Biochemist: Let's work through an antibody against TusA, a small bacterial protein that relays sulfur for tRNA modification. I'll call the heavy chain HC and the light chain LC, each numbered straight along its sequence.
Target sequence: MTENQDTVLDVTGLTCPLPVLRAQKRLRELSPGVILRVLATDPIAAIDFPHFCHESGHELLESTKEDKILIFRIKCRSEKI
Starting antibody: VH: QVQLVQSGAEVKKPGSSVKVSCKASGGTFNRYLISWVRQAPGQGLEWMGWIIPINGDTNYAQKFQGRVIITADESSNTAYMELNSLKSEDTAVYYCAKRGSPYALLVLGGGGHRFYIWGQGTMVTVSS VL: DIVLTQTPLSLPVSLGDQASISCRSSQSLLTGDGYSILHWYLQKPGQSPKLLIYKTSNRASGVPDRFSGSGSGTDFTLKISRVEAEDLGVYFCSQTDTYNLETFGAGTKLELK

Predicted structure:
């Protein structure tokens, strides 16, 4: 655990598309620059989160796997003008 | 525009193994799910498994667990399916297919179908 | 495991006929977002399968509007309003379930009587 101050979202046990939809909802509640740490078990999340970050403008800082848990660190984008 | 090109037909003896390749051209497959599906002559489609090339995670159909190995090589944009301990009932055309995730289908709307591209198929014949 | 049951397995038609093919799932395919992730493919003789309908009712690019898909949950239908010679072949329904498995129906052969 390298970033204990991250806001944590646990979407383990959920399957595509729910992990990303939950992360999208949570990120709308966060201030720009806040880092969301997402924990997922669906292997398809490894495709979905990079795709979501690319399309939404949120920055994917890390995408890692520890045992069977996929971990994504997402920096909340600045609000569009 | 991404095309999947598979290796050529193979004739194998029972008990041997086969490894079929599936190369993506016109783009990369590291953000896609690659499925392997076979079709015995005159039969329907039978899912064997898939791989997520970006991290190497696989999921195999129970029927093939222990006999199938699916891999991907990002440097060559190629996925592989190896089937071991071949039997005559393994005679089939083997397809690779690029598939979108349920999330990609939901957010891409009319464009989502672009993630369902099939290779041309590889005939594998298992005979004595 | 999810089982997809197609009926009929063989559908003889004359050109110009309306055709209807059923696919029934052993479990609901309805997502939490209200969509059912059920696809239809057409495989013409000697060719690989091609996506026809995705997400129950969405036509793939280049698919004529005489093809329509409908249904929800466990019961799905593919209709062809006016069969043409190019429509002959085997139609498969397909799904991805919550366990990331892929399942195909056994196929329906659309053929001239």
């Amino acid at each position: 655990m390298t970033e204990n101050q991250d806001t944590v979202l646990d979407v383990t046990g959920l399957t595509c598309p729910l992990p990303v939809l939950r992360a999208q909802k949570r990120l709308r509640e966060l201030s720009p620059g806040v880092i969301l740490r997402v924990l997922a078990t669906d292997p398809i999340a490894a495709i979905d989160f990079p795709h979501f970050c690319h399309e939404s403008g949120h920055e994917l800082l890390e995408s890692t796997k520890e045992d069977k848990i996929l971990i994504f660190r997402i920096k909340c984008r600045s609000e569009k003008i | 525009q991404v095309q999947l090109v598979q290796s050529g037909a193979e004739v194998k003896k029972p008990g041997s193994s086969v490894k079929v390749s599936c190369k993506a051209s016109g783009g990369t497959f590291n953000r896609y799910l690659i499925s392997w599906v076979r079709q015995a002559p005159g039969q329907g489609l039978e899912w064997m498994g898939w791989i997520i090339p970006i991290n190497g995670d696989t999921n195999y159909a129970q029927k093939f667990q222990g006999r199938v190995i699916i891999t991907a090589d990002e440097s060559s944009n190629t996925a592989y399916m190896e089937l071991n301990s071949l039997k005559s009932e393994d005679t089939a055309v083997y397809y690779c297919a690029k598939r979108g995730s349920p999330y990609a289908l939901l957010v891409l709307g009319g464009g989502g179908h672009r993630f369902y591209i099939w290779g041309q198929g590889t005939m594998v014949t298992v005979s004595s | 495991d999810i089982v997809l049951t197609q009926t009929p397995l063989s559908l003889p038609v004359s050109l110009g006929d309306q055709a209807s093919i059923s696919c029934r799932s052993s479990q609901s395919l309805l997502t939490g977002d209200g969509y059912s992730i059920l696809h239809w493919y057409l495989q013409k003789p000697g060719q690989s399968p091609k996506l026809l309908i995705y997400k129950t009712s969405n036509r793939a690019s280049g698919v004529p509007d005489r093809f329509s898909g409908s249904g929800s949950g466990t019961d799905f239908t593919l209709k062809i309003s006016r069969v043409e010679a190019e429509d002959l072949g085997v139609y498969f329904c397909s799904q991805t379930d919550t366990y990331n498995l892929e399942t195909f129906g056994a196929g329906t052969k659309l053929e001239l009587k």
How does it sit?

Structural biologist: One caution first: the structures and the effects on binding all come from a prediction model, so treat them as reasonable guesses, not measurements. In the model, HC does most of the work. Leu33 in CDR-H1 rests on target Ile44. In CDR-H2, Trp50 and Ile52 cover Pro43, Ile52 also touches Ile47, and Asp57 forms a salt bridge with Lys65. In CDR-H3, Ser101 hydrogen-bonds to Asp48, Pro102 meets Cys16, Leu106 meets Pro17, Leu108 meets His51, and Tyr103 nestles among Pro17, Val20, Asp48 and Phe52. LC adds a hydrogen bond from Asn100 in CDR-L3 to Asp42.

Biochemist: Claim: the mutant with HC leucine 33 to arginine and LC aspartate 33 to serine binds better than the parent. Agree?

Structural biologist: Disagree; it is predicted to bind far worse, so the parent stays. HC Leu33 sits against target Ile44, while LC Asp33, in CDR-L1, only grazes Leu21. The mutant has no reliable modelled pose, so its new contacts are unknown. Putting arginine's charge against an oily isoleucine probably hurts, though the two swaps weren't separated.

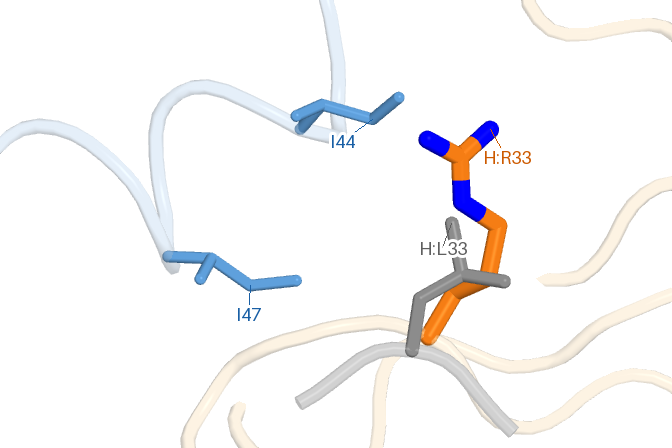
HC leucine 33 to arginine, laid onto the parent's pose, with the old side chain gray, the new one orange and target Ile44 and Ile47 blue. The close-ups each come from a single predicted structure, whose polar contacts are dashed; only those that persist from model to model count as bonds in the text.

Biochemist: Now four swaps: HC tyrosine 32 to phenylalanine, asparagine 55 to alanine and tyrosine 103 to alanine, plus LC threonine 98 to glutamate. Do they reduce binding?

Structural biologist: Yes, the prediction is weaker binding, and the parent stands. Tyr103 has the most to lose, with its four target neighbours. Tyr32 and Asn55 make only glancing contacts, and LC Thr98 makes no lasting one. The model can't place this mutant dependably either. Alanine is too small to fill tyrosine's space, which may be the main problem, but the swaps came as a set.

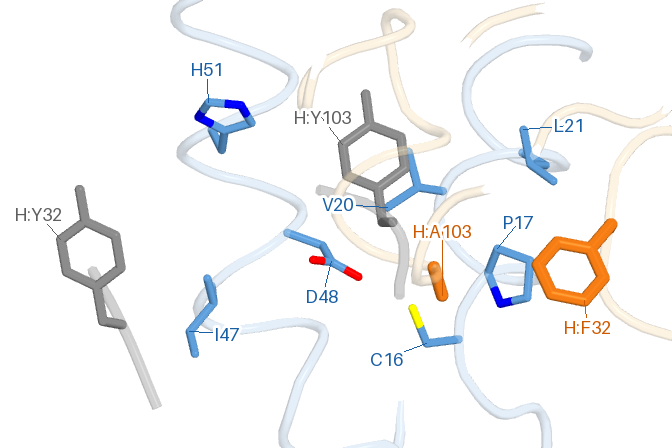
HC tyrosine 103 to alanine and tyrosine 32 to phenylalanine, with target Pro17, Val20, Asp48 and His51 among the residues drawn.

Biochemist: Give me a call on HC serine 101 to lysine with leucine 106 to glycine: keep, cut or indifferent?

Structural biologist: Cut; binding is predicted to worsen, and the parent is unchanged. Both residues are in CDR-H3, where Ser101 hydrogen-bonds to target Asp48 and Leu106 covers Pro17. The mutant's own pose is too uncertain to read. Glycine has no side chain to cover Pro17, which plausibly contributes. Lysine's charge might have been expected to suit Asp48, but any such benefit doesn't rescue the pair.

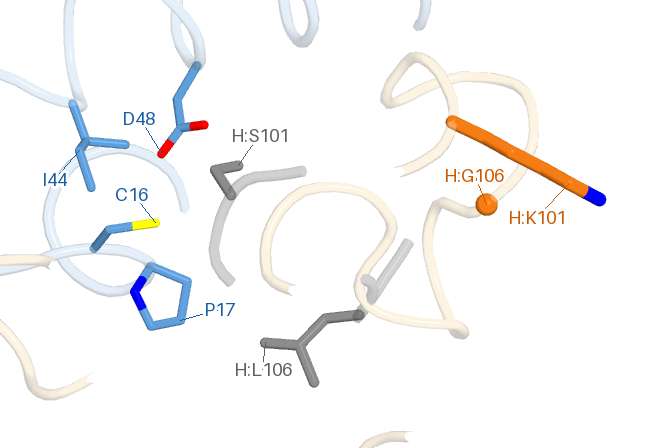
HC serine 101 to lysine and leucine 106 to glycine, laid onto the parent's pose, with target Cys16, Pro17, Ile44 and Asp48.

Biochemist: Is the binder improved by HC isoleucine 54 to phenylalanine, aspartate 57 to valine, serine 101 to isoleucine and leucine 106 to tryptophan?

Structural biologist: It appears not; the model expects worse binding, so none is carried forward. In the parent, Asp57 pairs with target Lys65, Ser101 bonds to Asp48 and Leu106 touches Pro17, while Ile54 merely skims Ala46. No trustworthy pose shows what replaces them. Valine has no charge to offer Lys65, a likely cost, though its share of the loss can't be isolated.

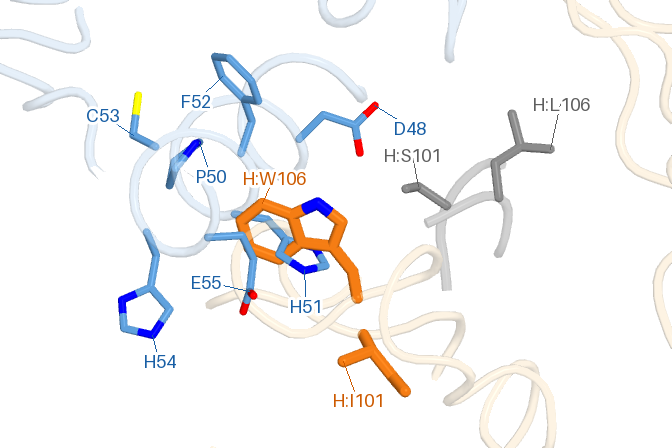
HC leucine 106 to tryptophan and serine 101 to isoleucine, laid onto the parent's pose, with target Asp48, Pro50, His51 and Phe52 among the residues drawn.

Biochemist: What's your best estimate for HC histidine 113 to arginine with LC threonine 31 to aspartate, aspartate 33 to asparagine and threonine 98 to isoleucine: stronger, weaker or preserved?

Structural biologist: Stronger, by this estimate, and all four swaps go into the new parent. LC residues 31 and 98 had no steady target contact before. Now Asp31 hydrogen-bonds to Thr15, Ile98 packs against Thr15, and Asn33 settles on Leu18. HC Arg113 still touches nothing consistently, and HC Leu108 loses His51. The added LC contacts may explain the gain, but not which swap matters most.

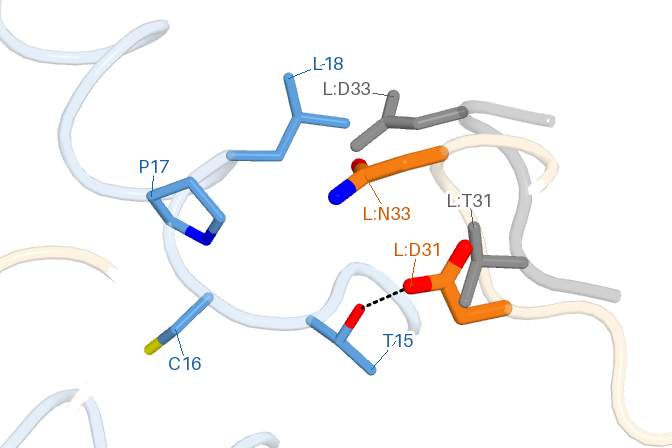
LC aspartate 33 to asparagine and threonine 31 to aspartate, with the old binder laid onto the new pose and target Thr15, Cys16, Pro17 and Leu18 drawn.

Biochemist: What's the likely effect of HC leucine 106 to tyrosine with LC isoleucine 98 to leucine?

Structural biologist: Likely a loss in predicted binding, so the parent holds. HC Tyr106 still covers target Pro17, but LC Leu98 no longer holds Thr15, and LC Asp31 loses its hydrogen bond there. The whole pose shifts: HC Arg31 gives up a hydrogen bond to His51, while Tyr103 gains a backbone one to Asp48. Tyrosine's extra bulk at 106 may drive the shift, but that is only a guess.

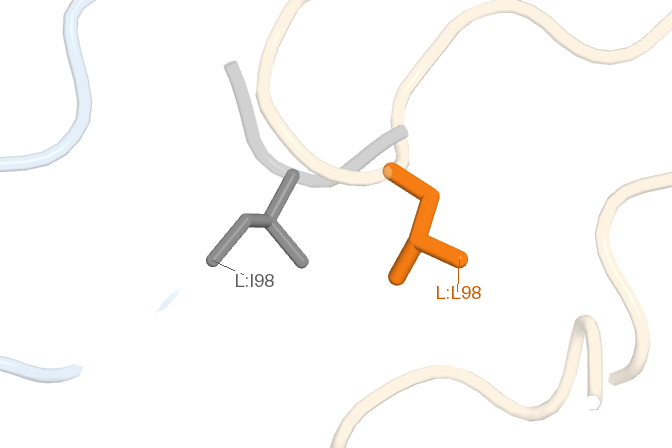
LC isoleucine 98 to leucine, with the old binder laid onto the new pose and no target residue close enough to be drawn.

Biochemist: Claim: HC serine 101 to glutamine plus LC asparagine 33 to tryptophan beats the parent. Agree or disagree?

Structural biologist: Disagree; the prediction is far worse binding, and the parent remains. It has HC Ser101 bonded to target Asp48 and LC Asn33 resting on Leu18. With no dependable pose for the mutant, we can't say what becomes of either contact. Tryptophan is much larger than asparagine and may crowd that edge, but glutamine could equally be at fault.

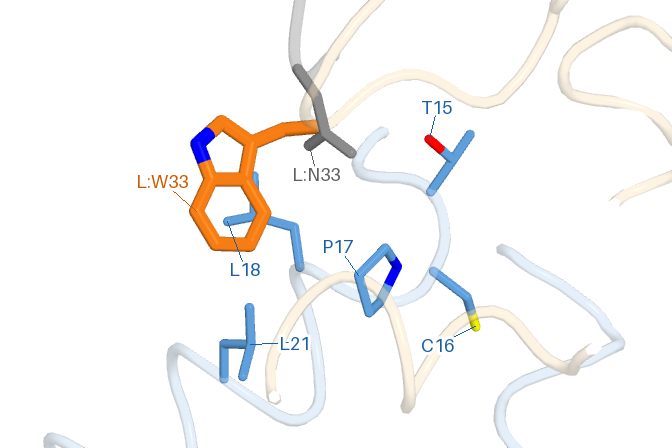
LC asparagine 33 to tryptophan, laid onto the parent's pose, with target Thr15, Cys16, Pro17, Leu18 and Leu21.

Biochemist: Does HC serine 101 to tryptophan with tyrosine 103 to phenylalanine reduce binding?

Structural biologist: Yes, by a large margin in the prediction, so the parent is kept. Ser101 has its hydrogen bond to target Asp48, and Tyr103 its pocket of Pro17, Val20, Asp48 and Phe52. The mutant's placement is unreliable. Phenylalanine keeps the aromatic ring, so tryptophan's bulk beside Asp48 is a reasonable suspect. Tyrosine's missing hydroxyl could matter too.

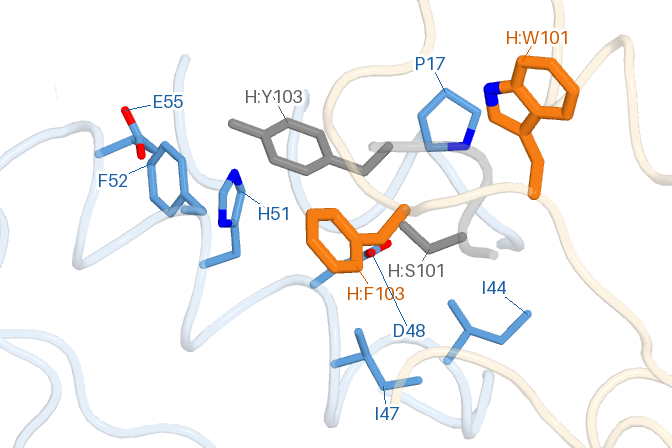
HC tyrosine 103 to phenylalanine and serine 101 to tryptophan, with target Pro17, Ile44, Asp48 and Phe52 among the residues drawn.

Biochemist: Keep, cut or indifferent: HC arginine 31 to serine with proline 102 to valine?

Structural biologist: Indifferent; predicted binding is about flat, and the parent carries on without them. Arg31, in CDR-H1, packs on and hydrogen-bonds to target His51; Ser31 only brushes it. At 102, contact moves from Cys16 to Pro17. LC also loses Asp31's bond to Thr15 and Asn33's contact with Leu18. Those losses don't explain a flat result, unless the valine compensates.

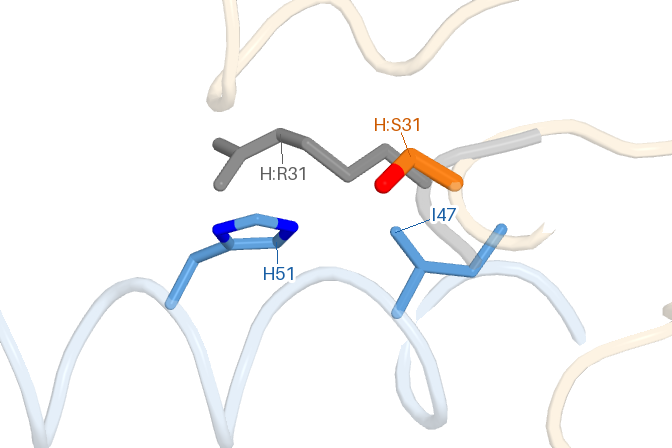
HC arginine 31 to serine, with target Ile47 and His51.

Biochemist: Is the binder improved by HC glycine 100 to leucine and proline 102 to alanine?

Structural biologist: It appears so; the model favors this mutant, and both swaps join the parent. Pro102 touched target Cys16, whereas Ala102 touches both Cys16 and Pro17. Leu100, like the glycine before it, has no steady target contact. A small nonpolar alanine seems to suit this spot, though leucine 100 may help in ways the contacts don't show.

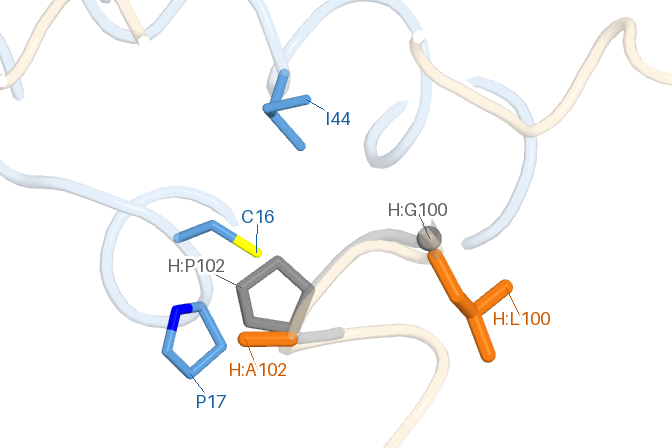
HC proline 102 to alanine and glycine 100 to leucine, with target Cys16, Pro17 and Ile44.

Biochemist: Your best estimate for HC leucine 105 to aspartate with LC glutamate 102 to leucine: does binding strengthen, weaken or hold?

Structural biologist: It strengthens, by this estimate, and both swaps enter the new parent. Yet neither position, in CDR-H3 or CDR-L3, has a steady target contact before or after. The contacts therefore don't explain the gain, and I can't say which swap supplies it.

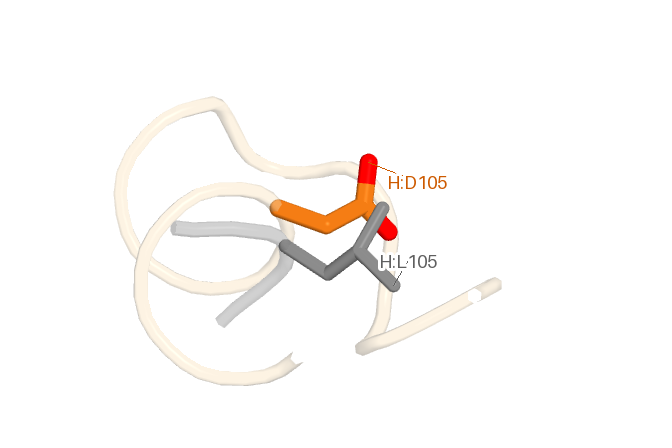
HC leucine 105 to aspartate, with no target residue close enough to be drawn.

Biochemist: What's the likely effect of HC arginine 99 to leucine plus alanine 104 to glycine?

Structural biologist: Likely a large loss in predicted binding; the parent is retained. The swapped residues were minor players: residue 99 grazes target Ile44 before and after, and Ala104's faint touch on Asp48 disappears. But the pose shifts, costing Arg31 its packing on His51, Ile52 its hold on Ile44 and Ile54 its contact with Pro50. Glycine can make a loop more flexible, so it may contribute, but the pair isn't separated.

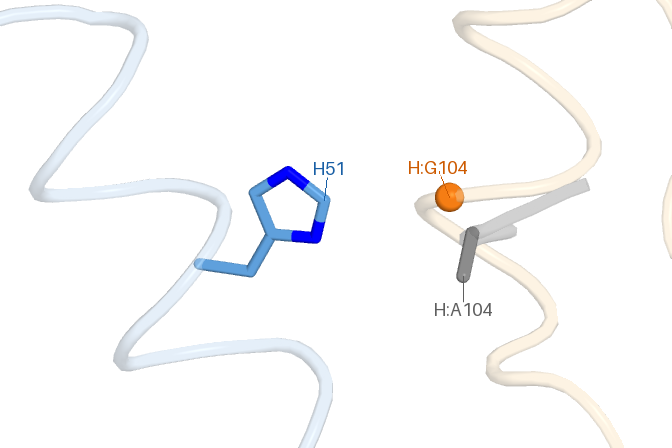
HC alanine 104 to glycine, with target His51.

Biochemist: Claim: HC tyrosine 103 to arginine with leucine 106 to phenylalanine is a better binder. Agree?

Structural biologist: Disagree; predicted binding is far worse, and the parent survives. Tyr103 still fills its pocket of target Pro17, Val20, Asp48 and Phe52, and Leu106 still covers Pro17. The mutant gives no pose worth interpreting. Arginine swaps an aromatic ring for a flexible charge in a largely nonpolar pocket, a probable liability, though phenylalanine 106 may share the blame.

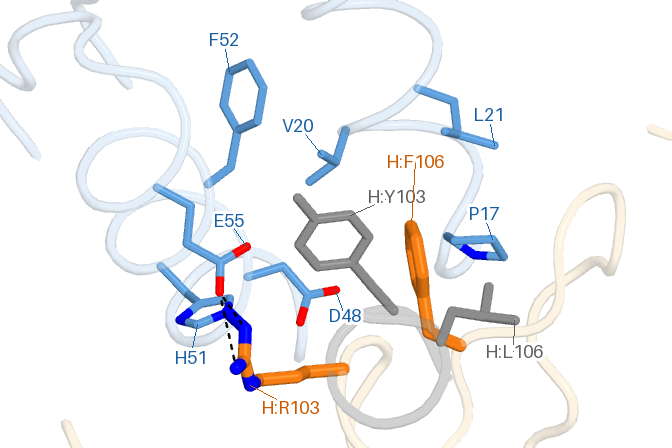
HC tyrosine 103 to arginine and leucine 106 to phenylalanine, with target Pro17, Val20, Asp48 and Phe52 among the residues drawn.

Biochemist: Does this set reduce binding: HC arginine 31 to tyrosine, serine 101 to threonine and tyrosine 103 to leucine, with LC asparagine 100 to lysine?

Structural biologist: Yes, the predicted drop is large, so the parent is untouched. The set disturbs Arg31's packing on target His51, Ser101's bond to Asp48, Tyr103's pocket, and LC Asn100, which bonds to Asp42 and packs on Ile44. The new arrangement can't be modelled with confidence. Leucine is oily but lacks tyrosine's ring and hydroxyl, a plausible part of the loss among four swaps.

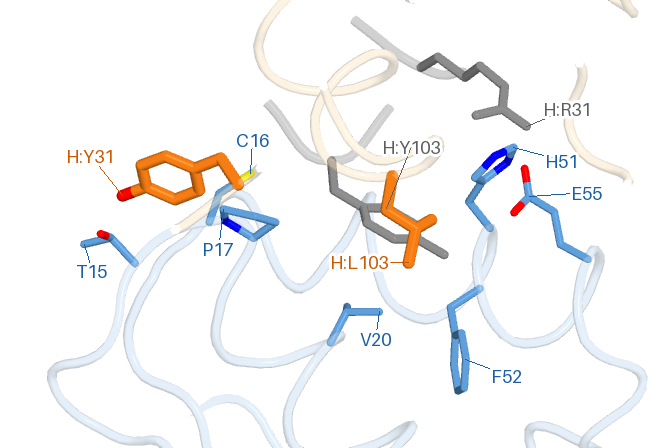
HC tyrosine 103 to leucine and arginine 31 to tyrosine, with target Pro17, Val20, His51 and Phe52 among the residues drawn.

Biochemist: Your call on HC leucine 33 to threonine with isoleucine 54 to histidine?

Structural biologist: Cut; the model expects weaker binding, and the parent stays put. Leu33 packs on target Ile44, and Ile54 on Ile47 and Pro50. Thr33 and His54 manage only light touches nearby. Tyr103 gains a backbone hydrogen bond to Asp48 but loses Pro17. More polar side chains probably suit this oily patch less well.

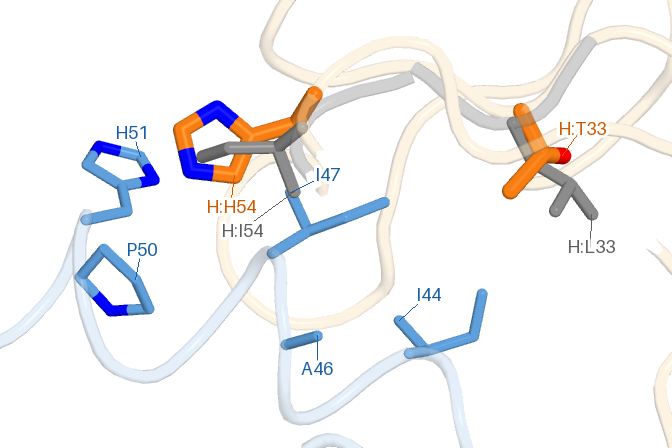
HC isoleucine 54 to histidine and leucine 33 to threonine, with target Ile44, Ile47, Pro50 and His51 among the residues drawn.

Biochemist: Is the binder improved by HC arginine 31 to lysine and isoleucine 54 to phenylalanine?

Structural biologist: It appears not; predicted binding is far worse, and the parent is kept. Lys31 still packs on target His51. Phe54 keeps Pro50 but loses Ile47, while LC Ile98 picks up Thr15. Phenylalanine's larger, flatter shape may fit less well than isoleucine, but one lost contact hardly accounts for so big a drop.

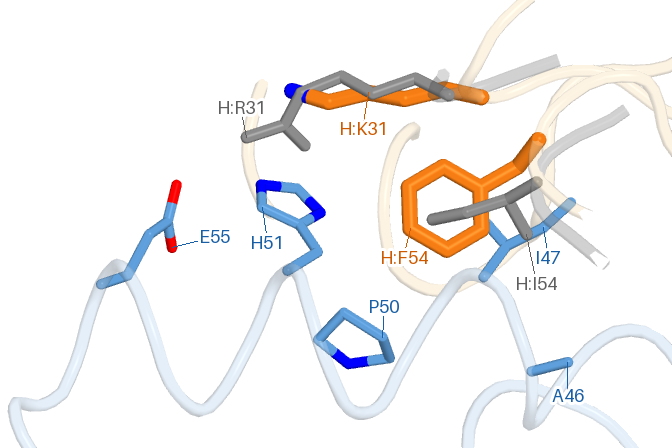
HC isoleucine 54 to phenylalanine and arginine 31 to lysine, with target Ile47, Pro50 and His51 among the residues drawn.

Biochemist: So which design comes out on top?

Structural biologist: The current parent, predicted to bind far better than the start. It carries HC Leu100, Ala102, Asp105 and Arg113, with LC Asp31, Asn33, Ile98 and Leu102.
Final antibody: VH: QVQLVQSGAEVKKPGSSVKVSCKASGGTFNRYLISWVRQAPGQGLEWMGWIIPINGDTNYAQKFQGRVIITADESSNTAYMELNSLKSEDTAVYYCAKRLSAYADLVLGGGGRRFYIWGQGTMVTVSS VL: DIVLTQTPLSLPVSLGDQASISCRSSQSLLDGNGYSILHWYLQKPGQSPKLLIYKTSNRASGVPDRFSGSGSGTDFTLKISRVEAEDLGVYFCSQTDIYNLLTFGAGTKLELK

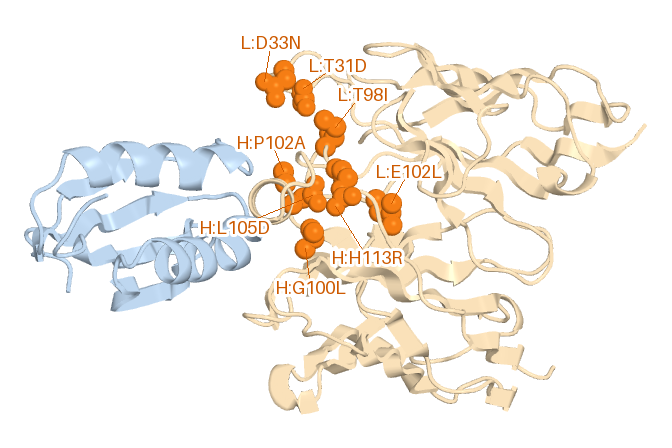
The whole final complex, with the target pale blue, the binder pale orange and the side chains that differ from the start as orange spheres.

Biochemist: What does this target want from a binder?

Structural biologist: The predictions favor an oily HC surface with a few well-placed polar contacts.

Keep Tyr103 in the pocket of target Pro17, Val20, Asp48 and Phe52: alanine, phenylalanine, arginine and leucine all appear in losing mutants. Keep a medium, nonpolar leucine at 106 against Pro17; glycine and three aromatics fare no better. Leu33 suits Ile44, and Ile54 suits Ile47 and Pro50, so avoid charged or polar replacements at 33, and histidine or phenylalanine at 54. Trp50 and Ile52, never changed, cover Pro43.

For polar contacts, keep small Ser101 by Asp48, since five replacements all sit in losing mutants. Asp57 opposite Lys65 and LC Asn100 by Asp42 also look worth preserving, on thinner evidence. Every one of these swaps had company, so no single position is proven decisive.

Position 102 is more forgiving: alanine appears in a gain, valine in a flat result. Arg31 is uncertain, because serine came through level while lysine and tyrosine sat in losing sets. Finally, LC Asp31, Asn33 and Ile98 arrived with a gain, but their contacts come and go, and the benefit of HC Asp105 with LC Leu102 remains unexplained.